An arginine stands out from a largely hydrophobic helix on the target, a VOC family protein from Aerococcaceae, offering a binder both a positive charge and hydrogen-bond donors.

Target sequence: MTVNPITQSKTNLVTSAVQINALDSANLAGYYQDVIGLTLISEDNGHYVLGTPNQKVLLEIFPTTTREEVRSTGLYHMAFLLPTKADLGTILLHFVRNQVPLTGASNHGYSNALYMDDPEGNGIEIYADKDQSEWDIHEDGLIGGIVEQMDIEDVVKNASQTFDGMPNGTTMEHLHLHVGNLDETRDFYLDVLGLGFKYPMGQAIFMASGDYHHHLGANLWKGSNLPAPVSLDQQGLRASVWEGNQTDYDYVVERLTAHNIPFENSGSQLVFNDNSGLQTIVNLTK

Starting minibinder: MRKFTKKELEDIYELIKLMLTSYRLGLSPDEQREYWREELGEAFDLMANLTDEDLEALIEAMR

All structures and binding effects here are model predictions, and experiments might show otherwise.

That arginine, Arg97, forms a salt bridge with binder Asp52 and hydrogen bonds with the backbone of Leu50 and Thr51. The binder has 63 residues, so every higher number below belongs to the target. Each variant is built on and compared with the reference, the best design so far.

Problem: What follows from changing methionine 19 to glutamine, arginine 24 to glutamate, leucine 55 to isoleucine and methionine 62 to phenylalanine? Met19 touches Phe95 and Val96; Leu55 meets Leu93, Arg97 and Gln161; Met62 meets Glu153, Val156 and Lys157; Arg24 has no steady partner.

Solution: The set is predicted to be neutral and is not kept. Gln19 hydrogen-bonds to the Val96 backbone, but Gln32 loses its bond to Leu102, so gains and losses may cancel.

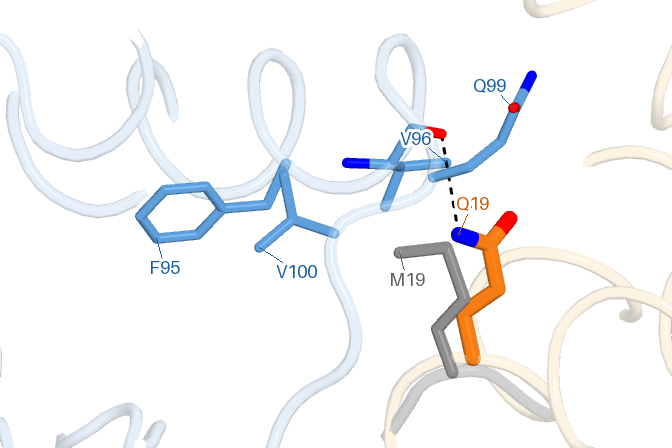
Methionine 19 to glutamine near Phe95 and Val96, with the old side chain gray, the new one orange and target residues blue. The close-ups each come from a single predicted structure, whose polar contacts are dashed; the text goes by what most predictions agree on, which may be fewer bonds.

Problem: Met47, in helix 3, only grazes Arg97 and Gln99. How does methionine 47 to glutamate fare?

Solution: It is a large predicted loss, with no reliable placement on the target. Despite the nearby arginine, a charge may be costly so close to hydrophobic Val96.

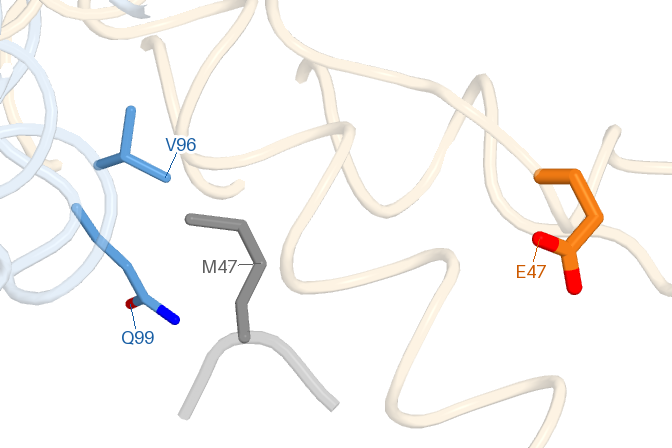
Methionine 47 to glutamate, overlaid on the reference pose beside Val96 and Gln99.

Problem: Neighboring Ala48 brushes Gln99. What does alanine 48 to threonine do?

Solution: This variant is more likely to bind, by the model, and becomes the reference. Thr48 lightly touches Arg97 and Gln99, perhaps filling out the interface edge.

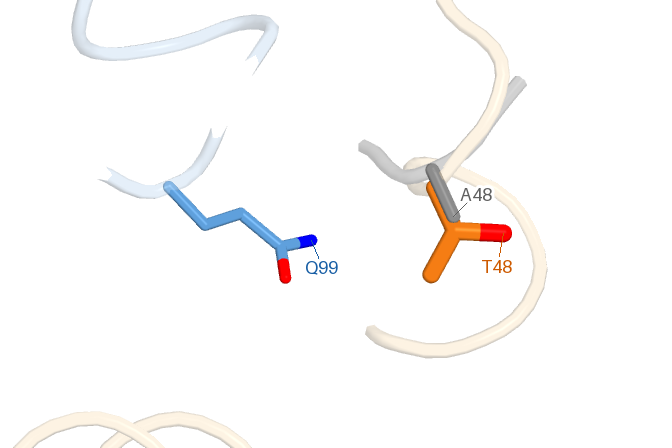
Alanine 48 to threonine beside Gln99.

Problem: The terminal Arg63 rests against Lys157 and hydrogen-bonds to its backbone. What about arginine 63 to tyrosine?

Solution: The substitution is predicted to be strongly deleterious, leaving the binding mode uncertain. A rigid, neutral ring may serve this spot less well than a flexible cation.

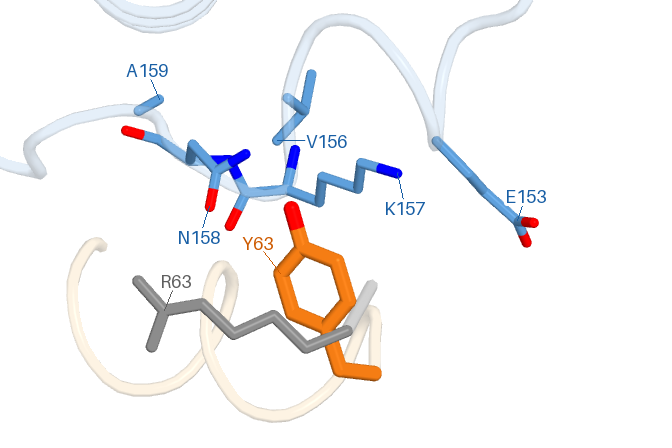
Arginine 63 to tyrosine, overlaid on the reference pose near Lys157 and Ala159.

Problem: Glu14, in helix 1, has no lasting target contact. Does glutamate 14 to alanine matter?

Solution: The model finds the variant far less likely to bind and cannot place it confidently. The contacts do not explain this.

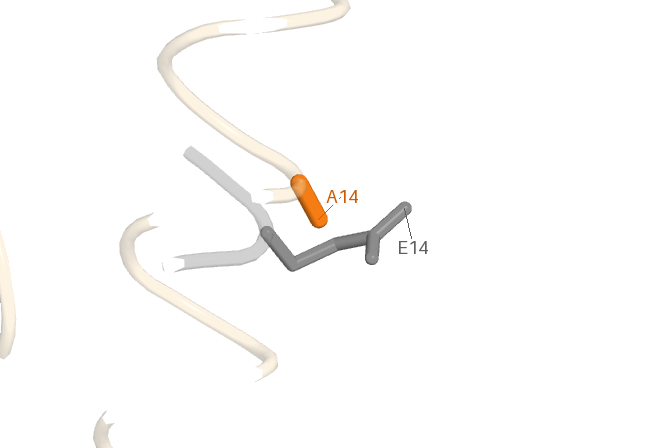
Glutamate 14 to alanine, with no target residue close enough to draw.

Problem: How do lysine 17 to serine, arginine 33 to glutamine, leucine 55 to isoleucine and methionine 62 to aspartate act together? Lys17 touches Ile152, Arg33 bonds to the Gln99 backbone, and Leu55 and Met62 cover a surface including Leu93 and Val156.

Solution: A large predicted loss results, with no dependable pose. Aspartate beside Val156 is a plausible cause, though no substitution is isolated.

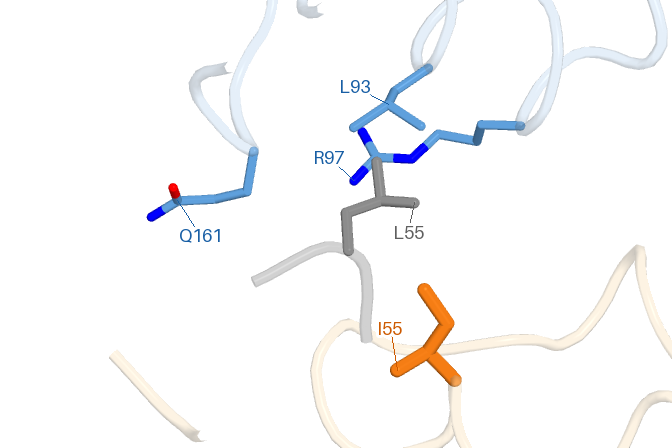
Leucine 55 to isoleucine, overlaid on the reference pose near Leu93, Arg97 and Gln161.

Problem: Leu55, in helix 4, lies against Leu93, Arg97 and Gln161. What comes of leucine 55 to methionine?

Solution: It is predicted to be beneficial and is carried forward. Met55 contacts Arg97 and Thr162, while Met47 settles against Val96 and Arg97. An unbranched chain may fit better along the arginine, although Asp52 loses some loop contacts.

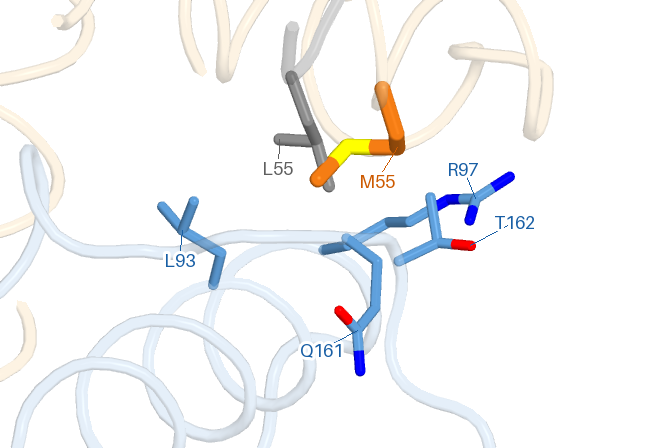
Leucine 55 to methionine among Leu93, Arg97, Gln161 and Thr162.

Problem: Met47 now touches Val96 and Arg97, and Met62 touches Leu93. What happens with methionine 47 to isoleucine and methionine 62 to leucine?

Solution: The pair brings a predicted gain and joins the reference. Ile47 keeps Val96, and Leu62 spans Leu93 and Val156. In helix 1, Ile16 reaches Val156, Leu20 reaches Leu92, and Arg24 hydrogen-bonds to Gln149. Compact side chains may let the binder seat more closely, but neither can be credited alone.

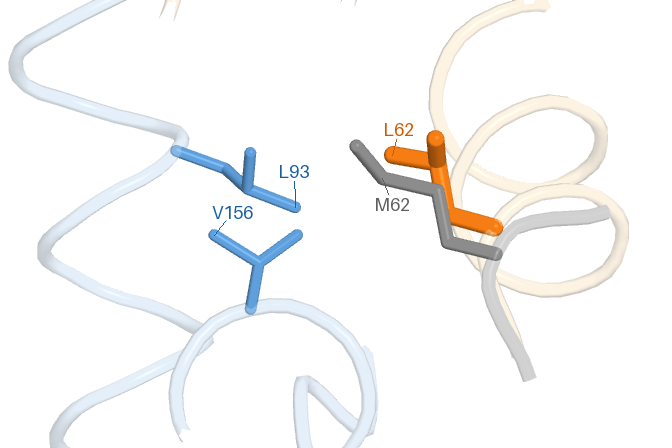
Methionine 62 to leucine beside Leu93 and Val156.

Problem: Glu34 lacks a steady partner, whereas Glu56 touches Gln161 and hydrogen-bonds to Thr162. What do glutamate 34 to alanine and glutamate 56 to aspartate change?

Solution: Predicted binding is about the same, so the reference stands. Asp56 gives up Gln161 but keeps the Thr162 bonds, suggesting that the shorter acid suffices.

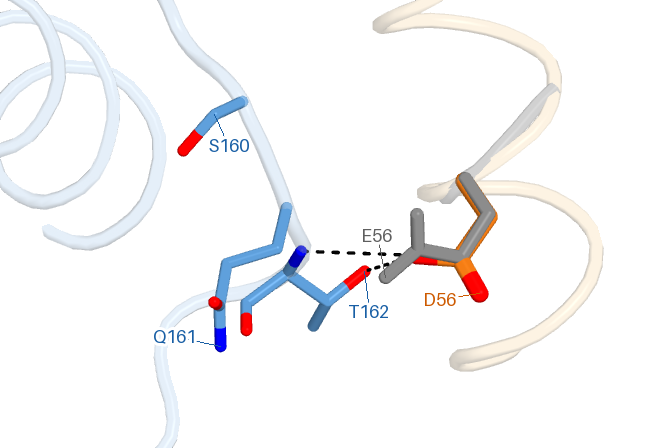
Glutamate 56 to aspartate near Ser160, Gln161 and Thr162.

Problem: What if glutamate 56 to aspartate comes with glutamate 8 to glutamine, glutamate 38 to lysine and arginine 63 to lysine? Glu56 bonds to Thr162 and Arg63 to the Ala159 backbone, while Glu8 and Glu38 make no stable contact.

Solution: By the model, this variant is more likely to bind, and all four substitutions are kept. Asp56 retains Thr162, and Lys63 only skims Lys157 and Ala159. The contacts offer no explanation, though reduced negative charge might help.

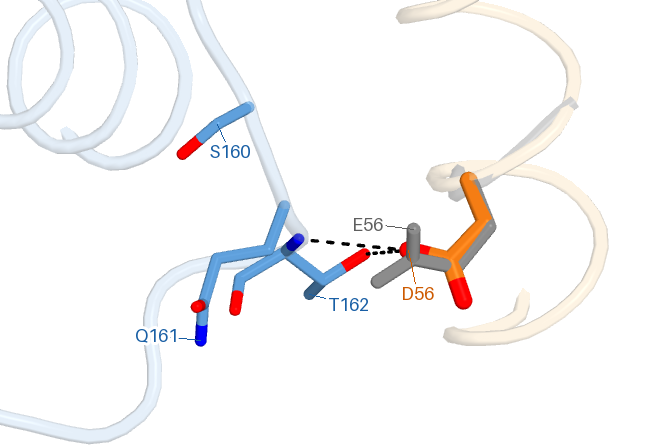
Glutamate 56 to aspartate beside the target's Gln161 and Thr162.

Problem: Leu62 sits against Leu93 and Val156. What is the effect of leucine 62 to phenylalanine?

Solution: The predicted loss is large. Phe62 keeps both partners, but Ile16 loses Val156, Lys17 loses Ile152 and Leu20 loses Leu92. The ring may displace helix 1. Since Phe62 appeared in an earlier neutral set, its cost probably depends on its neighbors.

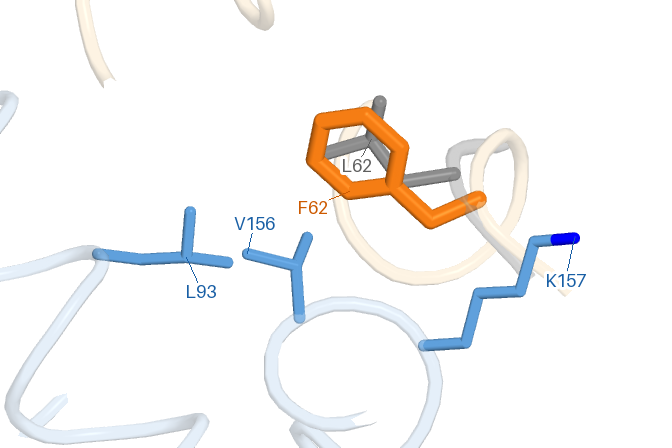
Leucine 62 to phenylalanine near Leu93, Val156 and Lys157.

Problem: How does lysine 17 to arginine fare alongside isoleucine 47 to methionine, methionine 55 to leucine and lysine 63 to arginine? Lys17 touches Ile152, Ile47 touches Val96, Met55 meets Leu93, Arg97 and Thr162, and Lys63 makes only glancing contact.

Solution: Together they are predicted to be strongly deleterious. Arg63 bonds to the Lys157 backbone, but Leu55 retains only Arg97, and Ile16 and Trp36 lose Val156 and Pro101, respectively. Looser packing may be responsible.

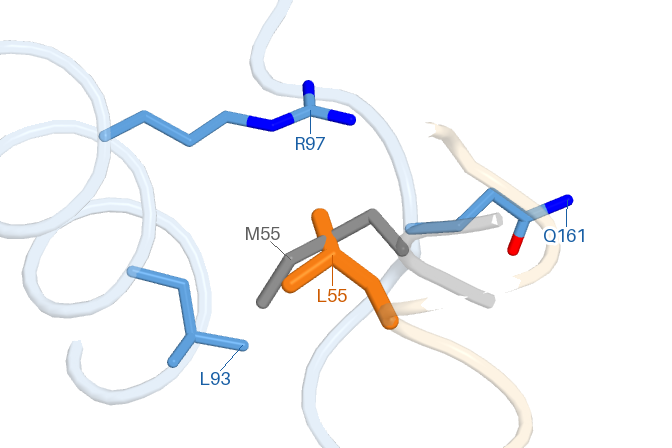
Methionine 55 to leucine near Leu93, Arg97 and Gln161, with the reference overlaid on the variant's pose.

Problem: Ile16 and Ile47 both contact Val96, and Ile16 also meets Val156. What results from isoleucine 16 to leucine with isoleucine 47 to glutamate?

Solution: Binding becomes far less likely in the model, and no trustworthy pose emerges. Glu47 is the likelier cause, given its earlier result alone, but Leu16 may contribute.

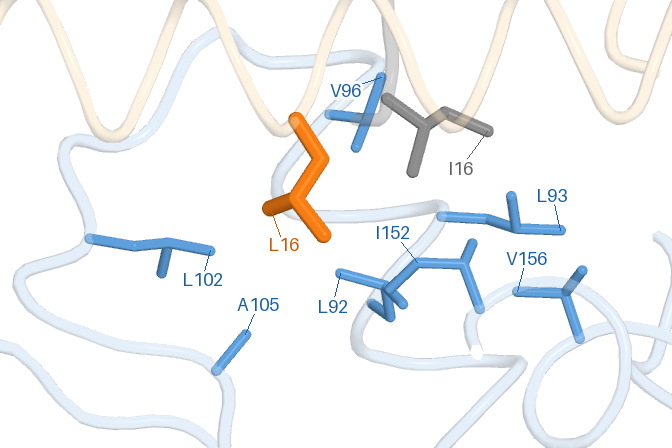
Isoleucine 16 to leucine among Leu92, Val96, Ile152 and Val156.

Problem: Met19 touches Val96, Trp36 covers Gln99 and Pro101, and Gln32 and Lys63 just graze the target. What follows from methionine 19 to valine, glutamine 32 to methionine, tryptophan 36 to threonine and lysine 63 to glutamate?

Solution: The variant suffers a large predicted loss and has no clear placement. Smaller side chains at 19 and 36 may leave gaps, and the charge reversal could also matter.

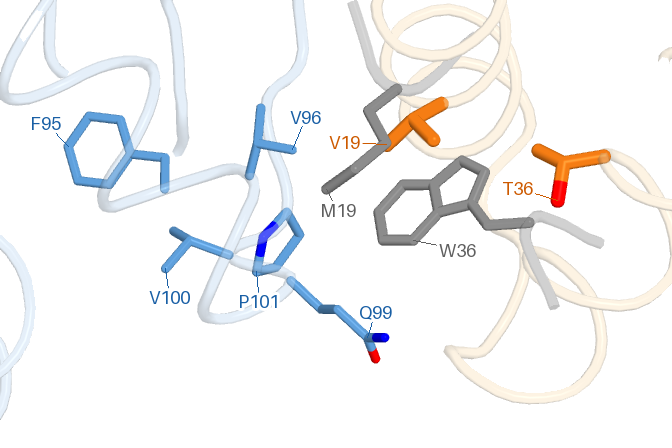
Methionine 19 to valine and tryptophan 36 to threonine near Val96, Gln99 and Pro101.

The best design overall carries the new residues Gln8, Lys38, Ile47, Thr48, Met55, Asp56, Leu62 and Lys63. By the model, it is far more likely to bind than the start, with a confidently predicted interface.

Final sequence: MRKFTKKQLEDIYELIKLMLTSYRLGLSPDEQREYWRKELGEAFDLITNLTDEDMDALIEALK

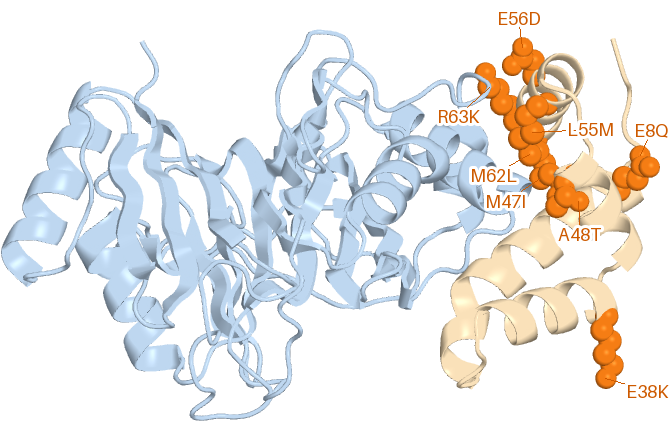
The final complex, with the target pale blue, the binder pale orange and substituted side chains as orange spheres.

The predictions favor a binder that surrounds target Arg97 with an acid at 52, backbone hydrogen bonds from 50 and 51, and methionine at 55. Aliphatic side chains at 16, 19, 20, 47 and 62 cover the hydrophobic patch of Leu92, Leu93, Val96, Ile152 and Val156. At the edges, Arg33, Trp36 and Thr48 meet Gln99, and either acid at 56 bonds to Thr162. The predictions disfavor glutamate at 47, tyrosine in place of a cation at 63, alanine at 14, and phenylalanine at 62 once helix 1 packs closely.